# Substitutions in a minibinder against a Paenibacillus NUDIX hydrolase

Target, a NUDIX hydrolase from Paenibacillus (possibly a single domain of it): MKEPKWFYLNEMEQPERGIAFVIMVTQFQEKYVIVYNNKRKGWEFPGGTCEPGETPLNAAGRELYEETGAIRFNLEPFGIYKMNENLGMVYYASVDEFNSMSFELPNHEIGGLKLVDALPSGMSFGEMFYTFLDQWTAYPSKGTIQYDMDLTGALLKSKRCCKGETR

Starting design, a 79-residue minibinder: MKHIFKGKSEEEIDKLIDEVIEKLKEAKENGVDLSKPKNIKKLKGLDEAGLKLAFILSMEFDDASEEELKKLAKKFKNQ

The predicted pose of the binder on its target:
Amino acid sequence: MKEPKWFYLNEMEQPERGIAFVIMVTQFQEKYVIVYNNKRKGWEFPGGTCEPGETPLNAAGRELYEETGAIRFNLEPFGIYKMNENLGMVYYASVDEFNSMSFELPNHEIGGLKLVDALPSGMSFGEMFYTFLDQWTAYPSKGTIQYDMDLTGALLKSKRCCKGETR
Amino acid sequence: MKHIFKGKSEEEIDKLIDEVIEKLKEAKENGVDLSKPKNIKKLKGLDEAGLKLAFILSMEFDDASEEELKKLAKKFKNQ
């Protein structure tokens, strides 16, 4: 029997401890925001490895900014995913604003950016991203918190939780 | 994308939406990959509002009808 890969936040004493990566189930205008990974040749939700000393929250904001150009967004963590030996924090993200005038894709590894009504077939990592979306859909959200990313890379909490969002 | 159309009349906004969609169509017909933000910033003849709108619409351009693109664009008219 394989070990479980999904961990619910309410079942963990210190859920942010030992987080190595983040993934953001990301929406804009009720559509999903996905990025193309040139190395894996697949569409993915935004995400990436936490930098040394970086909190999962700061990593989530930084990766959103770097991979999509999002500069104002709402975040809520809803679970932890084990990938081999590494734990990742999985966030819901609702983007309010992109840095559309200055945004450039961060490196050769990200080849494109799309809005979609539904996740396409053939996303990277098999069923992983479809599972994350199912988990978010079933999650009893407590409300998101809005952040701004300034152009120096600082993540700033901008206001209280956004209540009343529809899934 | 609040205030993308700030200072523009309804008529100016409708004209800009049509212009952006047409420029994206022309770019696509010329082989431009619209999923890459760098290609959207190179579009000529658009003001700041037009370039911001082009960024948004380009992300779904390949999968959306013209009517769907206009519907998305119009969500920003009264922001």

The site comprised the target's F28 to K31, strand residues F98 and L113 to L115, and a loop running through S100, M101, F103, E104 and L105. The binder approached it with helices 2, 3 and 4 and the adjoining loops. All structures here were computed, and the binding outcomes were judged from those models rather than measured. Each candidate was made from the running best, initially the starting design, and compared with it.

## Helices 2 and 3 against the target's strands and loop

The first candidate, F55→N, was predicted to weaken binding greatly. In the middle of binder helix 3, F55 had rested among the target's F98, S100, F103 and L113. With asparagine, the complex could not be modelled reliably. A small polar amide was probably a poor substitute for a ring in such hydrophobic surroundings.

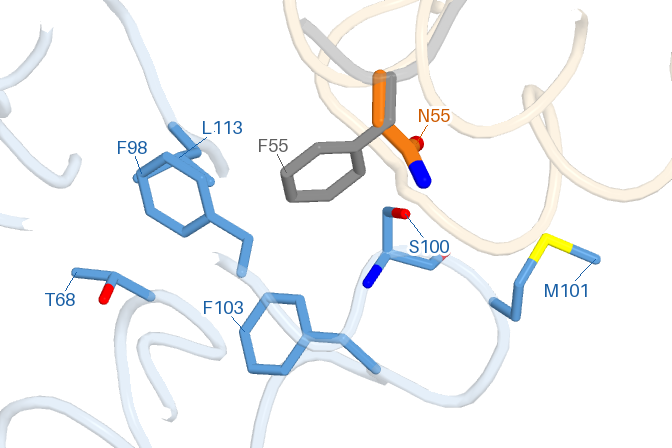
F55→N laid onto the earlier pose near target F98, F103 and L113, with the old side chain gray, the new one orange and target residues blue. These views use one predicted model apiece and draw its polar contacts as dashes; the discussion ignores those that don't recur across predictions.

E48→F, earlier in the same helix, was expected to reduce affinity sharply. The glutamate had lain against target M101, and the variant found no dependable placement. Phenylalanine often pairs well with methionine, so the lone contact did not explain this result.

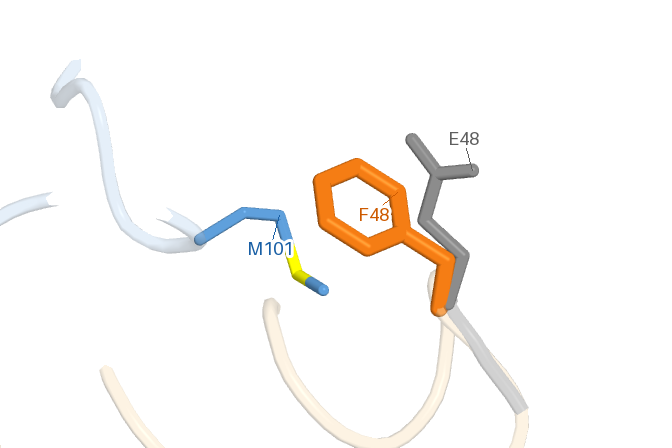
E48→F laid onto the earlier pose beside target M101.

A large drop in affinity was predicted for I56→S. The helix 3 isoleucine had touched the ring of target F28, whereas the serine variant's position on the target was uncertain. Serine presumably offered too little nonpolar surface to cover that ring.

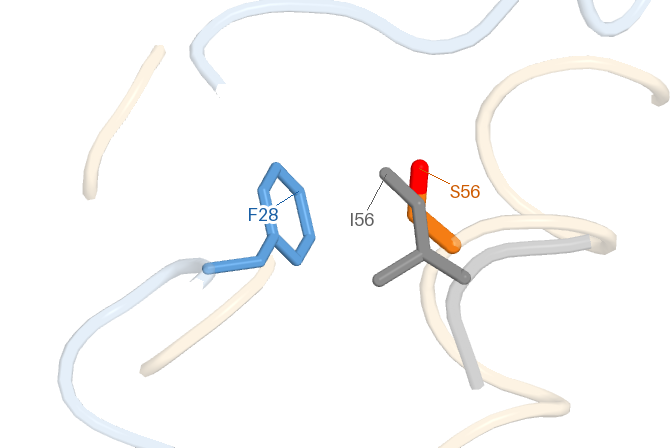
I56→S beside target F28.

M59→F was predicted to weaken binding severely. Near the end of helix 3, M59 had nestled against target F98, L113, K114 and L115 while making a backbone-to-backbone hydrogen bond with L115. No trustworthy complex emerged with phenylalanine. A rigid ring may have been unable to follow the contour that a flexible methionine fitted.

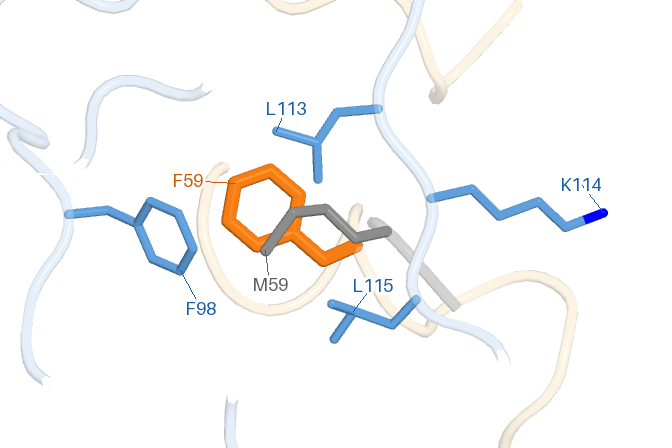
M59→F among target F98, L113, K114 and L115.

In helix 2, K41→L was expected to reduce affinity. The lysine had donated a hydrogen bond to the backbone of target F103 and formed a salt bridge with E104. Leucine could do neither and leaned on M101 instead, which apparently did not repay the lost polar interactions.

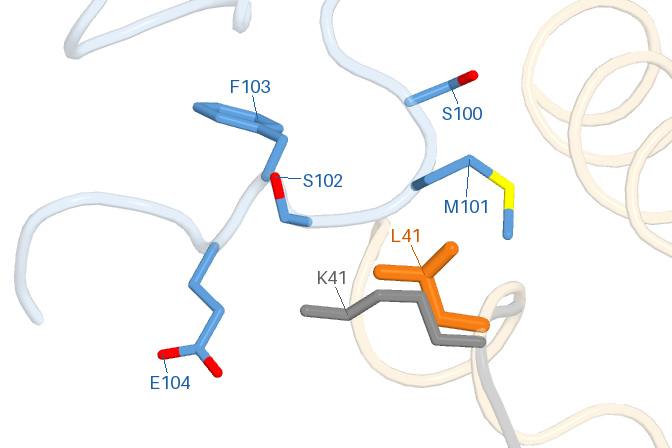
K41→L beside the target loop from S100 to E104.

With F55→L, binding was predicted to weaken greatly. The ring's contacts with target F98, S100, F103 and L113 gave way to an unreliable model of the complex. Because leucine is also nonpolar, this suggested that the pocket required a particular size and shape as well as hydrophobicity. The starting design remained the running best.

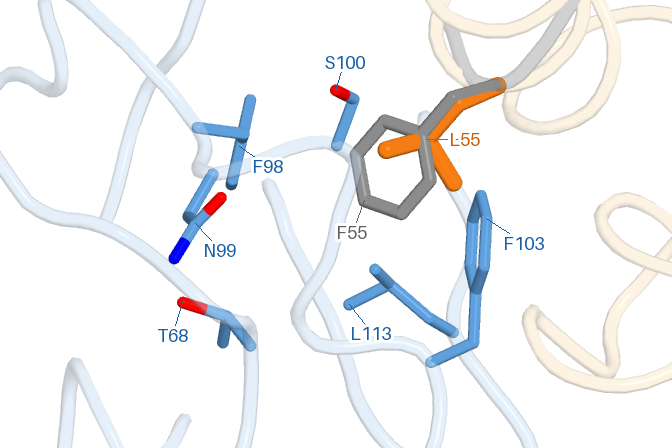
F55→L near target F98, F103 and L113.

## Helix 4 and the middle of the interface

F76→L was expected to enhance affinity. Both the old and the new helix 4 side chain touched target F28 and Q29, while binder M1 lost its contact with F28. The smaller leucine may have let the helix settle more comfortably, although the contacts gave no clear reason for the gain. This candidate became the running best.

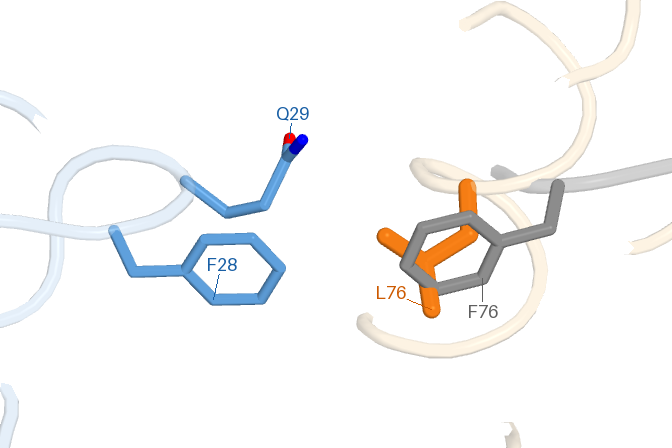
F76→L against target F28 and Q29.

One helical turn away, L72→I was predicted to weaken binding drastically. Binder L72 had met target Q29 and K31, but the isoleucine variant could not be placed with confidence. The two residues are isomers, which pointed to shape: isoleucine branches next to the backbone, a feature that may have hindered the helix or its reach toward the target.

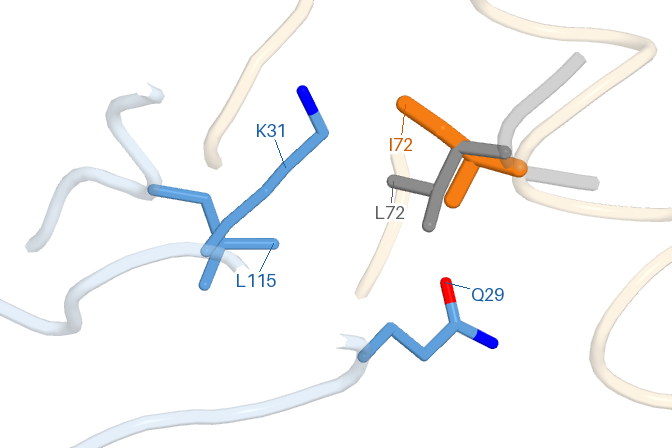
L72→I near target Q29, K31 and L115.

F55→W was expected to reduce affinity by a wide margin. Tryptophan kept the contacts with target F98 and L113 but lost those with S100 and F103. Binder P37 also parted from target L105, and binder E48 and K52 from M101. The larger ring system seemed to pry the binder away from the loop. Together with the asparagine and leucine results, this implied a pocket closely matched to phenylalanine.

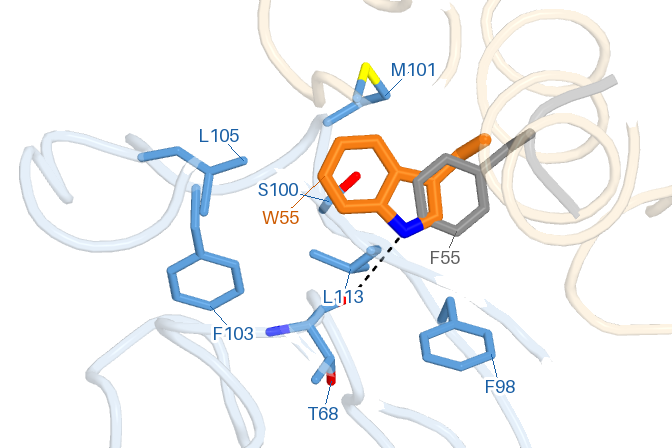
F55→W among target F98, S100, F103 and L113.

For M59→V, the prediction was much weaker binding. Methionine had spanned target F98 and L113 to L115, and with valine no convincing arrangement was found. Since a short branched residue and a bulky aromatic one had both fared badly, the position appeared to suit a long, slender side chain.

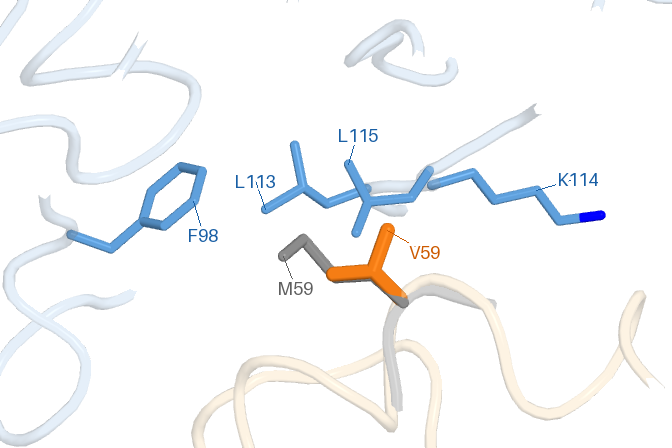
M59→V laid onto the earlier pose near target F98, L113, K114 and L115.

The double substitution M1→S + L72→F was predicted to strengthen binding. At the binder's N terminus, neither methionine nor serine held a steady target contact. In helix 4, F72 retained leucine's contacts with target Q29 and K31 and added F28 and L115. Binder E60 also came close to the like-charged target D117. The ring's wider coverage was a plausible source of the gain, but neither substitution was tested alone. Both entered the running best.

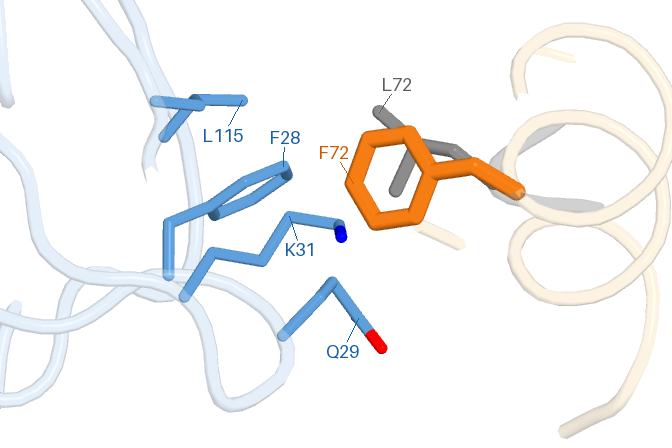
L72→F against target F28, Q29, K31 and L115.

## Along helix 3 and out to the chain ends

L51→M was expected to reduce affinity. Either side chain at this helix 3 position touched target M101, so the contacts did not account for the difference. Methionine's greater flexibility may have carried a cost without bringing any new interaction.

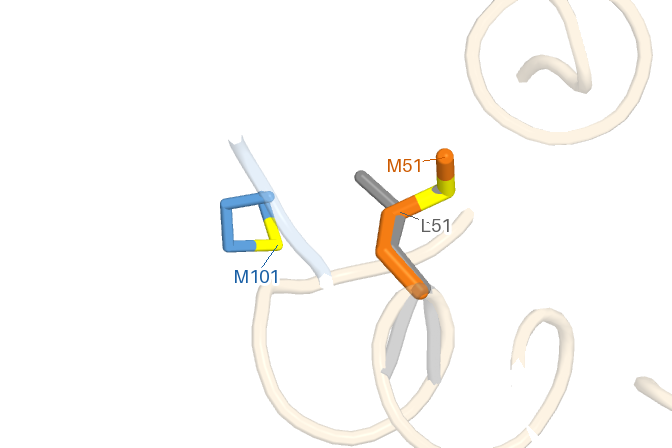
L51→M beside target M101.

Affinity was expected to be enhanced by E60→M. At the end of helix 3, the glutamate had formed a salt bridge with target K31 but also lay near the negative charge of D117. Methionine gave up the bridge, stayed against K31 and reached L115. Relief of repulsion and added nonpolar contact probably outweighed the lost ion pair, and the substitution was carried forward.

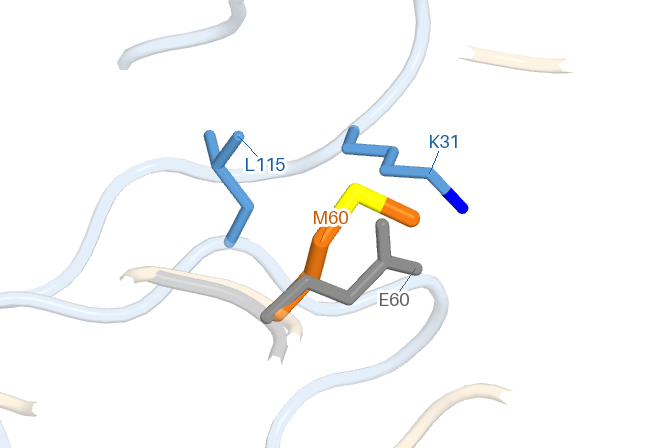
E60→M between target K31 and L115.

H3→K was predicted to leave binding about the same. In the binder's N-terminal loop, histidine had made no lasting contact with the target, and lysine merely brought a positive charge near target R72. Any repulsion at this peripheral spot was apparently minor. The running best kept H3.

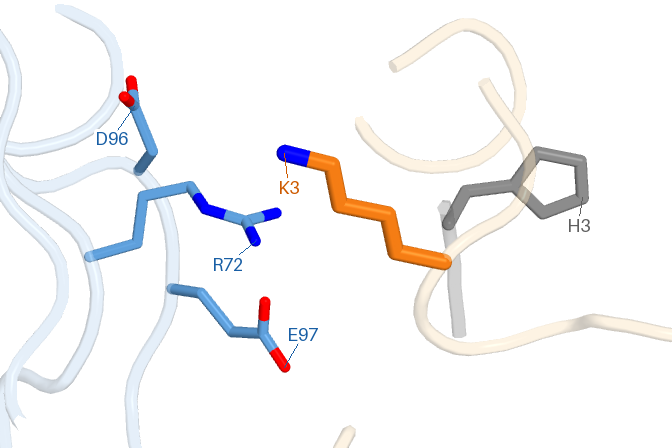
H3→K near target R72, D96 and E97.

E48→R + F55→A was expected to reduce affinity heavily. Arginine only grazed target M101, against which the glutamate had rested. Of the ring's partners F98, S100 and F103, alanine retained just F103, and binder P37 lost target L105. An underfilled pocket would agree with the earlier results at position 55, but position 48 had also proved sensitive, so the loss could not be assigned to either substitution.

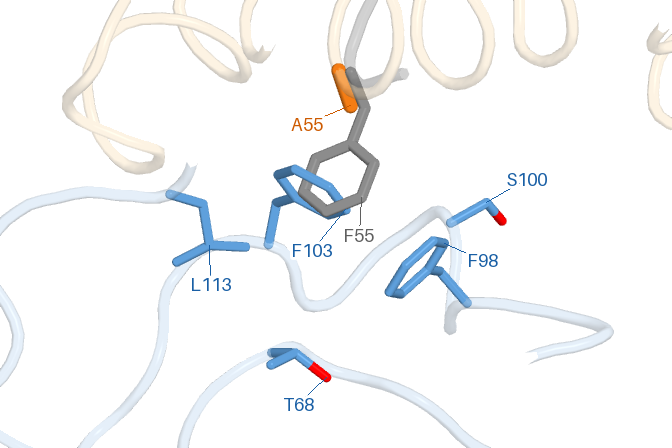
F55→A near target F98, S100, F103 and L113.

F72→Y + Q79→N was predicted to leave affinity essentially unchanged. Binder Y72 hydrogen-bonded to the backbone of target F28 and Q29 and still lay against Q29 and K31, but lacked phenylalanine's nonpolar contacts with F28 and L115. At the C terminus, the shorter N79 lost glutamine's hydrogen bond to the backbone of target D96. Elsewhere, binder K36 gained a hydrogen bond to the backbone of target G111, while binder M60 lost L115. Gains and losses may have cancelled, and the pair was not adopted.

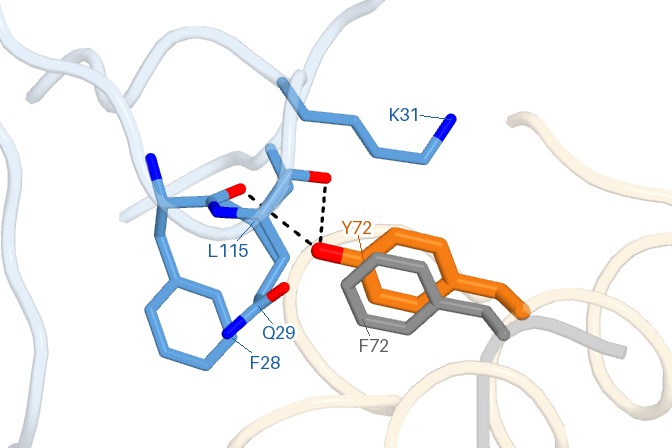
F72→Y near target F28, Q29, K31 and L115.

## The whole interface

The best design overall carried M1→S + E60→M + L72→F + F76→L. Its interface was modelled with confidence, and it was predicted to bind far more strongly than the starting design.

Final design: SKHIFKGKSEEEIDKLIDEVIEKLKEAKENGVDLSKPKNIKKLKGLDEAGLKLAFILSMMFDDASEEELKKFAKKLKNQ

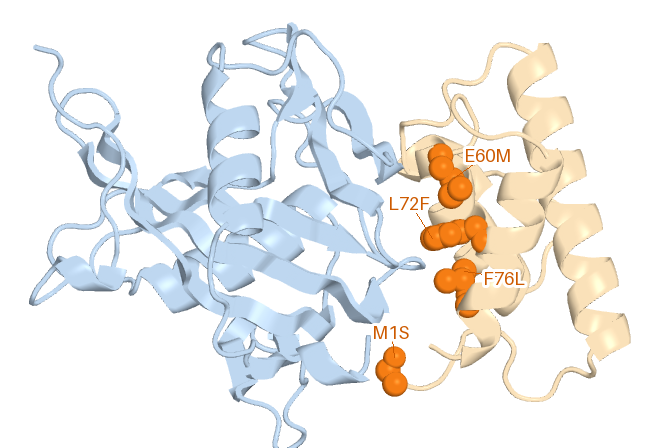
The final complex, with the target pale blue, the binder pale orange and side chains that differ from the start as orange spheres.

The predictions favored a closely fitted hydrophobic center on binder helix 3. That meant phenylalanine at 55 against target F98, S100 and F103, isoleucine at 56 against F28, and methionine at 59 along L113 to L115, where the two backbones also shared a hydrogen bond. Along the target's loop, they favored keeping binder E48 and L51 beside M101, and K41 for its polar links to F103 and E104.

Around target F28, Q29, K31 and L115, the models preferred leucine to phenylalanine at binder position 76 and methionine to glutamate at 60. An aromatic ring appeared to suit position 72, although it was only tested alongside other substitutions. The binder's N terminus seemed to contribute little.

The changes to avoid, by these predictions, were a smaller, larger or polar residue at binder position 55, a small polar one at 56, an aromatic one at 48 or 59, branching next to the backbone at 59 or 72, loss of the lysine at 41, and a negative charge close to target D117.